Designing an antibody Fv against the putative HTH-type transcriptional regulator ytcD

Target sequence: MSSRIRSRWSDKGLYFYLPVVGSYLNVSAMILTEGKTKQIDCIDQILPIRDALDVISGKWKVLILTSIMRDNRRFTEIQRSIPKINPKVLAKELKDMEEHQLIQRIVHEDNLGLIEYVATDYSRSLKNVMMELHNWGVNHRKQLLGK

Starting Fv: VH: EVQLQESGPSLVKPSQTLSLTCSVTGDSISIDYMSWIRKFPGNKLEYMGYISYKGSAYYHPSLKSRISITRDTSKNQYYLQLNSVTTEDTATYYCASTELEVWGAGTTVTVSS VL: DIVLTQSPATLSVTPGDSVSLSCRASQSVRGNIHWYQQKSHESPRLLIKYASELMSGIPSRFSGSGSGTDFTLSINSVETEDFGMYFCQQALLIHKTFGGGTKLEIK

Predicted structure:
Amino acid sequence: MSSRIRSRWSDKGLYFYLPVVGSYLNVSAMILTEGKTKQIDCIDQILPIRDALDVISGKWKVLILTSIMRDNRRFTEIQRSIPKINPKVLAKELKDMEEHQLIQRIVHEDNLGLIEYVATDYSRSLKNVMMELHNWGVNHRKQLLGK
Amino acid sequence: EVQLQESGPSLVKPSQTLSLTCSVTGDSISIDYMSWIRKFPGNKLEYMGYISYKGSAYYHPSLKSRISITRDTSKNQYYLQLNSVTTEDTATYYCASTELEVWGAGTTVTVSS
Amino acid sequence: DIVLTQSPATLSVTPGDSVSLSCRASQSVRGNIHWYQQKSHESPRLLIKYASELMSGIPSRFSGSGSGTDFTLSINSVETEDFGMYFCQQALLIHKTFGGGTKLEIK
């Protein structure tokens, strides 16, 4: 039984499928309400997927998180590890990642206010998400290119 | 699967240095960081700090002046040093893997003159 | 530091009873609470991650709930092997803290 979420385009929009005992449940097409298409309700049920995509589809957040997980803790170390990142962009992304509980900013008051960035335990759950996306992407490339 | 085992002295005199070893067997490549935790008499648990797989450490501020956490990747071992111990450091000491999912069996250390 | 307060300190029950253990945080930890069991002469065992995620190999009679500051570990129909200490732990911060524990003991 596959634990992966699957998706499919149709003439009515993007559909997401959840694995259920050797088959898939189409969550986008399940509900019609009072003269409106079920797609309105299904869109609300897929909003968590959009929230996840907002985190991982950005140009920098995955690279920044990976750098921090490899013990680049100082701003300058993180910046140096990511080719062509602008320091103003890095500062903005670090603040946003902290607000999303992906990293923690630590101020060491006993060391002249040294600031370090560390990955939270919560952010480690993204490793599984990215592995599934990687797996899907490998298979998708084979499907399109014959590789 | 990962297995952890602490080892070291069971008795240390006040003002001496406590040195403990955490030995890892099994799938050690999945460990992102190794933590040290201690349990005092009376069942109070205290997180002491960790060392990442790249060798960077974090320490609780209350211990920072006298704690050192290190590792030897060739031996799959992690080490705790606690300097200038007092009777208040009497506890059972544990190592625990990433997110504290796997704990060692623990080693009880008594600090007594 | 984030302080976790567990109640009650001791809970005496007969096998077959259903129980709930409380963990209250001094500030919001969102869903970042883990629950551990520690039996006499054993190391802690992780039961539940992130408030409600039951770990593999843990009986389904264990469940967790809560968010923010108030969290509950529930055991439906306590078995004799369940007696021991239970700790909550916050994982919001890299400096982890533990509750004072609840002792589950036979009446």

The site on ytcD is mostly polar and charged. It includes the helical residues D121, Y122, R124 and K127 and the loop residues D71, R73 and Q101, while strands contribute Q104 and a small hydrophobic patch at I106 and V118. In the starting model, heavy-chain CDR-H1 faces D121, R124 and K127, CDR-H2 meets D71 and R73, and light-chain CDR-L3 lies across Q101, Q104 and the hydrophobic patch.

All structures and binding effects here are computational estimates, and it would take experiments to confirm them. Numbering runs sequentially along each chain and follows no antibody scheme. Each design is made from, and compared with, the best one so far, called the incumbent.

1. Light-chain L92->M and I94->V together score above the starting Fv. Both sit in CDR-L3. The methionine rests against target Q101 as the leucine did. The valine keeps the backbone hydrogen bond to target Q104 and the contact with V118, but its shorter side chain packs against Q104 and no longer against I106. Heavy-chain Y58 now takes up the I106 contact. The patch may be better shared between the two chains this way, though neither change can be credited alone. Both are carried forward.

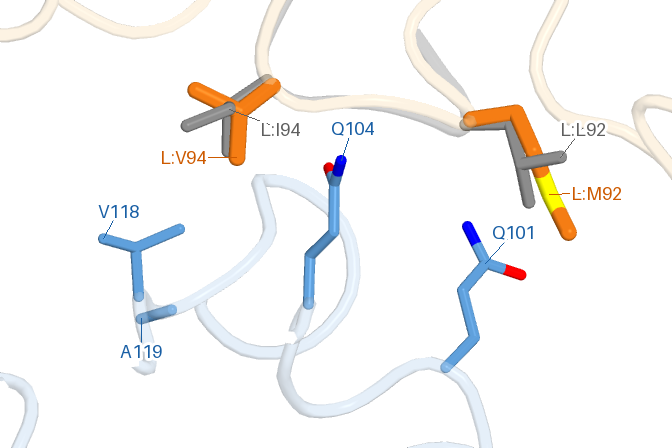
Light-chain L92->M and I94->V near target Q101, Q104 and V118, with old side chains in gray laid onto the new pose, new ones in orange and target residues in blue. Dashes in these pictures mark polar contacts in a single prediction; some don't hold up in repeat predictions, and the text doesn't count them.

2. With heavy-chain S56->K and light-chain N32->F, predicted binding is weaker. The CDR-H2 serine hydrogen bonds to target D71 through both backbone and side chain. Lysine gives up those bonds, lying against D71 and R73 with a backbone bond to R73. In CDR-L1, phenylalanine replaces a hydrogen bond to target Q101 with packing against Q101 and Y122. Both changes sacrifice specific polar contacts, and either could account for the drop.

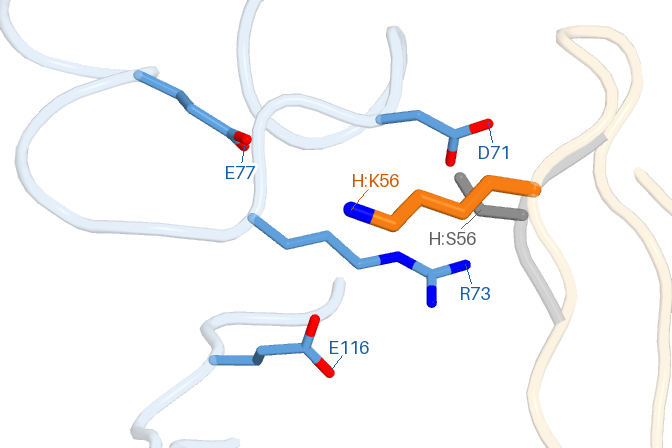
Heavy-chain S56->K beside target D71 and R73.

3. Pairing heavy-chain L100->G with light-chain N32->F is expected to hurt. The CDR-H3 position has no lasting target contact as either leucine or glycine. The phenylalanine again trades the Q101 hydrogen bond for packing, and a new backbone bond from light-chain M92 to target Q101 does not rescue the design. Two losses sharing N32->F cast suspicion on it, but glycine could also loosen CDR-H3.

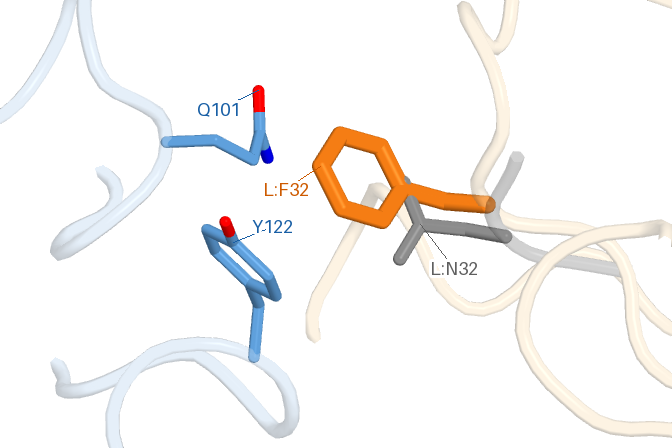
Light-chain N32->F with target Q101 and Y122.

4. Light-chain E53->Q plus M92->P scores far below the incumbent. Beforehand, the CDR-L2 glutamate has no stable target contact, while the methionine lies against target Q101. The new complex cannot be placed reliably, so its contacts are unknown. Proline is the likelier cause, since it restricts the backbone and removes an amide hydrogen in a contacting loop, but that is an inference.

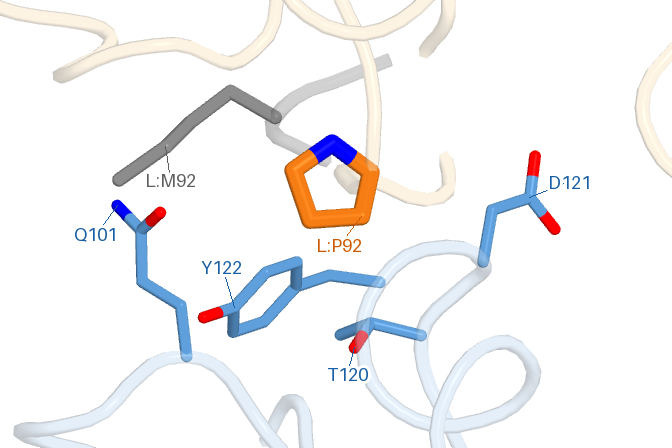
Light-chain M92->P with target Q101, T120, D121 and Y122.

5. Heavy-chain E99->A and E101->D, both in CDR-H3, weaken predicted binding. Alanine loses the glutamate's packing against target D121, and heavy-chain position 101 makes no consistent contact before or after. Heavy-chain D32 gains packing against target R124. Removing an acid next to an aspartate might look attractive, but the lost contact or an effect on loop shape may outweigh any relief of repulsion.

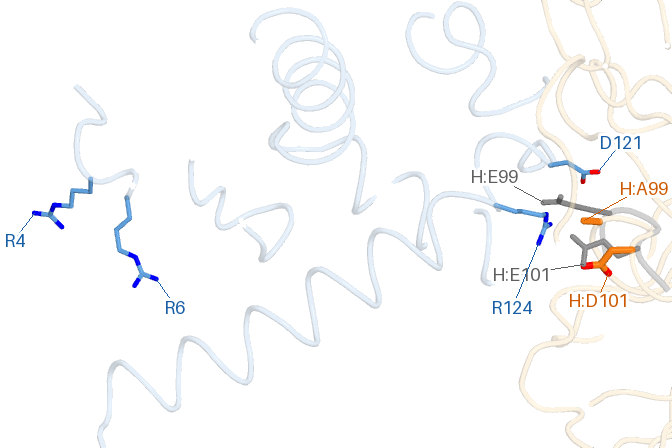
Heavy-chain E99->A and E101->D with target R4, R6, D121 and R124.

6. Heavy-chain Y33->D alone scores below the incumbent. This CDR-H1 tyrosine hydrogen bonds to target D121 and lies against both D121 and R124. Aspartate exchanges all that for a salt bridge to R124. An exposed charge pair competes with water, and here it seems to be worth less than a ring and hydroxyl that serve two oppositely charged neighbors.

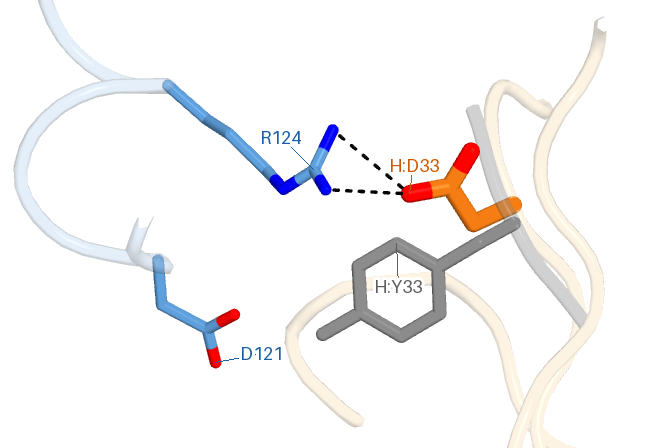
Heavy-chain Y33->D next to target D121 and R124.

7. Heavy-chain S56->D makes predicted binding much weaker. No trustworthy model of the complex emerges, so the explanation rests on the old contacts. Serine's hydroxyl can donate a hydrogen bond to target D71, whereas aspartate normally cannot and would bring a like charge close. Since lysine also loses the D71 bonds in design 2, the position appears to suit a small neutral donor.

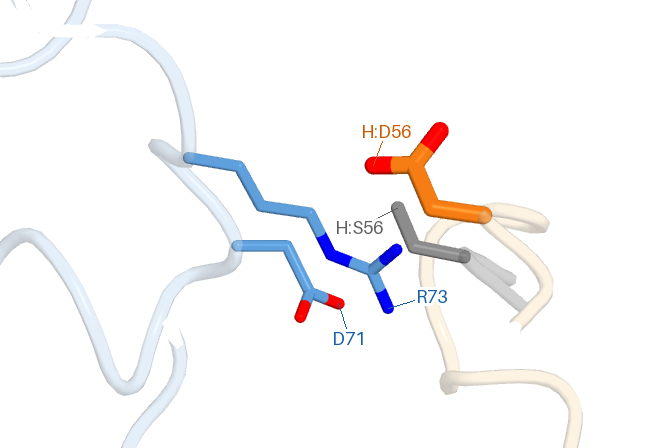
Heavy-chain S56->D with target D71 and R73.

8. Heavy-chain I31->Q leaves predicted binding about the same. Neither side chain engages the target steadily from this CDR-H1 position, which probably explains the tolerance. The neighboring heavy-chain D32 picks up packing against target R124 without a clear benefit, and the change is not kept.

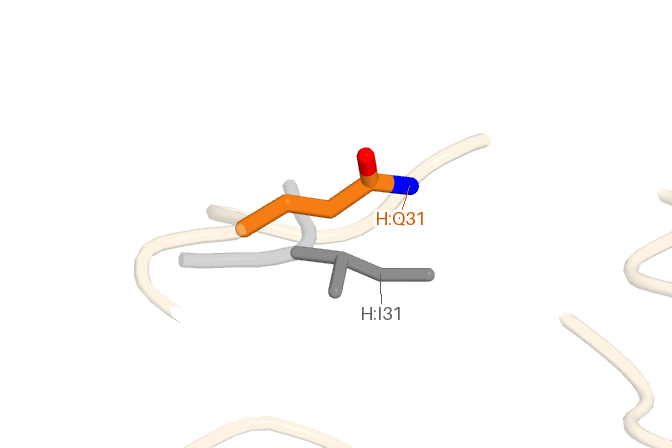
Heavy-chain I31->Q, with no target residue near enough to draw.

9. Combining heavy-chain Y33->K with light-chain A91->N is expected to hurt badly. The binding geometry becomes too uncertain to read. Lysine might seem a match for target D121, but it removes the tyrosine ring and would put a positive charge near R124. The CDR-L3 alanine only grazes target Q101 and D121, and asparagine may crowd that spot. The two effects cannot be separated.

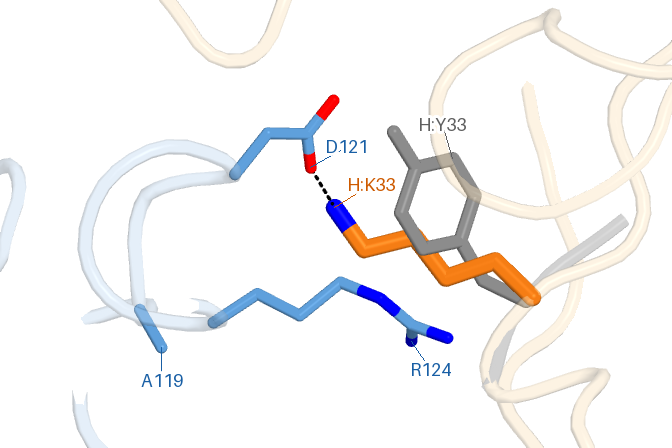
Heavy-chain Y33->K with target A119, D121 and R124.

10. Light-chain V94->Q scores far below the incumbent. Glutamine keeps the backbone bond to target Q104 and the contact with V118, and even adds a hydrogen bond to the A119 backbone. However, its packing against Q104 is gone, heavy-chain Y58 leaves target I106, and light-chain R30 loses its bond to the backbone of target E99. A longer polar side chain seems to fit this hydrophobic patch poorly, disturbing contacts on both antibody chains.

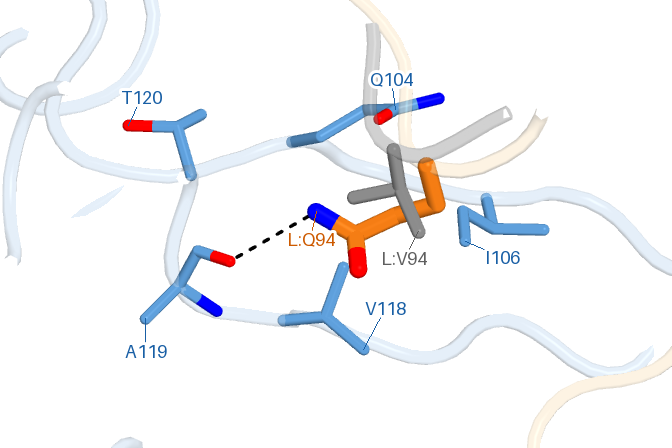
Light-chain V94->Q among target Q104, I106, V118 and A119.

11. After heavy-chain E99->H, predicted binding is weaker. Histidine keeps the contact with target D121 and also reaches R124 and S125, while light-chain A91 settles against D121. These added contacts do not explain the loss. Together with design 5, the result suggests keeping glutamate here, although the reason is unclear.

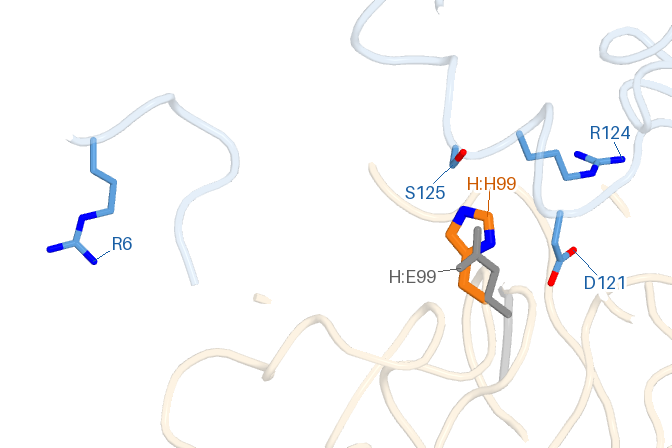
Heavy-chain E99->H near target D121, R124 and S125.

12. Light-chain A91->L is expected to hurt. Leucine packs against target D121, which alanine only brushes, and light-chain R30 gains a hydrogen bond and packing with target Q101. But heavy-chain E99 now has its negative charge close to that of D121. The extra bulk may force an unfavorable arrangement around this aspartate, which would also fit the loss with asparagine in design 9.

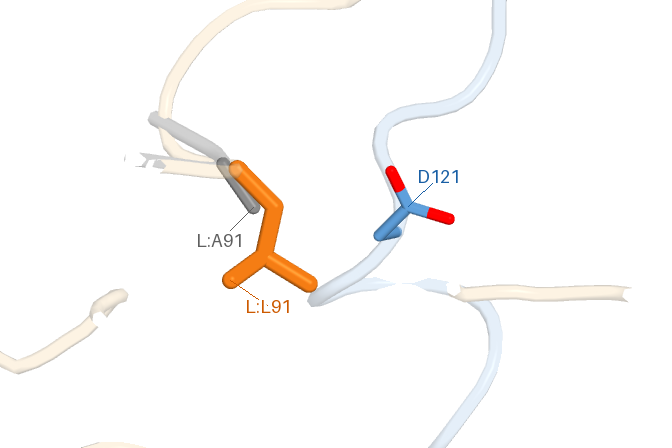
Light-chain A91->L beside target D121.

13. Light-chain R30->P with Y50->T gives much weaker predicted binding. In the incumbent, the CDR-L1 arginine bonds to the backbone of target E99, and the CDR-L2 tyrosine makes only glancing contact with target D121 and Y122. The variant has no dependable pose. Proline cannot supply arginine's hydrogen bond and may reshape the loop, while threonine removes aromatic bulk at the edge of the interface. Either could matter.

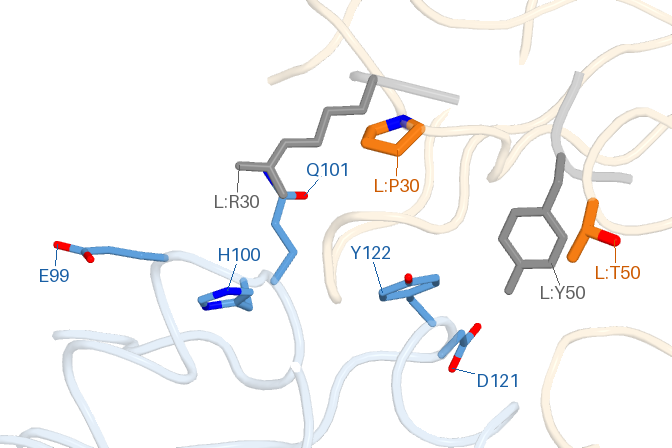
Light-chain R30->P and Y50->T with target E99, Q101, D121 and Y122.

14. With heavy-chain Y58->L, predicted binding is stronger. Leucine in this CDR-H2 position packs against target I106 just as tyrosine did, and light-chain V94 stops packing against target Q104. A compact aliphatic side chain may fit the isoleucine better than a broad ring does, though the contacts alone do not establish why. The change is kept.

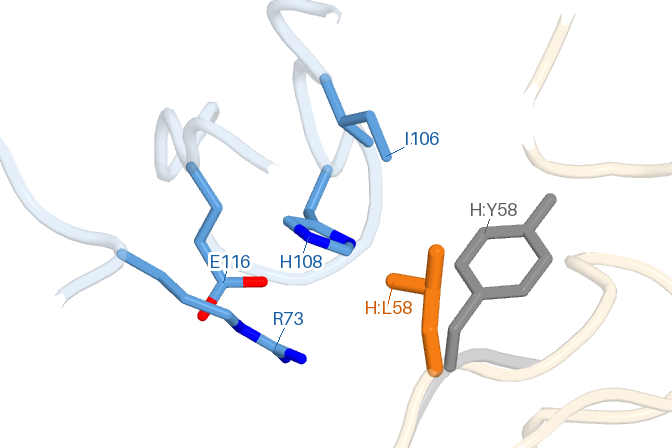
Heavy-chain Y58->L with target R73, I106, H108 and E116.

The best design overall carries light-chain L92->M and I94->V plus heavy-chain Y58->L. It scores far above the starting Fv, and its interface is predicted with moderate confidence.

Final Fv: VH: EVQLQESGPSLVKPSQTLSLTCSVTGDSISIDYMSWIRKFPGNKLEYMGYISYKGSALYHPSLKSRISITRDTSKNQYYLQLNSVTTEDTATYYCASTELEVWGAGTTVTVSS VL: DIVLTQSPATLSVTPGDSVSLSCRASQSVRGNIHWYQQKSHESPRLLIKYASELMSGIPSRFSGSGSGTDFTLSINSVETEDFGMYFCQQAMLVHKTFGGGTKLEIK

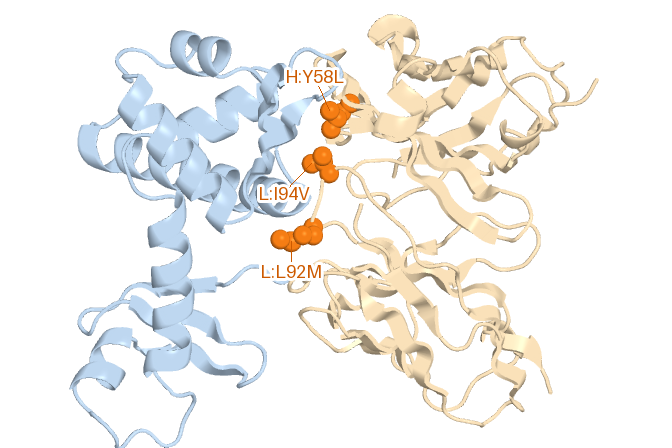
The whole final complex, with the target in pale blue, the Fv in pale orange and side chains that differ from the start as orange spheres.

For this target, the predictions favor modest aliphatic side chains over the hydrophobic patch: heavy-chain L58 against target I106 and light-chain V94 against V118. Alongside them, light-chain M92 and L93 provide nonpolar packing against target Q101 and Q104.

Around that patch, they favor keeping the polar contacts. The clearest cases are an aromatic hydrogen bond donor at heavy-chain 33, facing target D121 and R124, and a small neutral donor at heavy-chain 56, facing D71. Glutamate is preferred at heavy-chain 99 and alanine at light-chain 91. Light-chain R30 and N32 also look worth keeping, although they are changed only alongside other residues. The modelled salt bridges from heavy-chain D32 and K64 and light-chain K96, to target K127, D110 and D121 respectively, persist but are never tested.

The predictions argue against charges at heavy-chain 33 and 56, a long polar side chain at light-chain 94 and added bulk at light-chain 91, and less directly against proline in the contacting light-chain loops. An extra contact is not enough reason to accept a change, since several designs gain one and still score lower.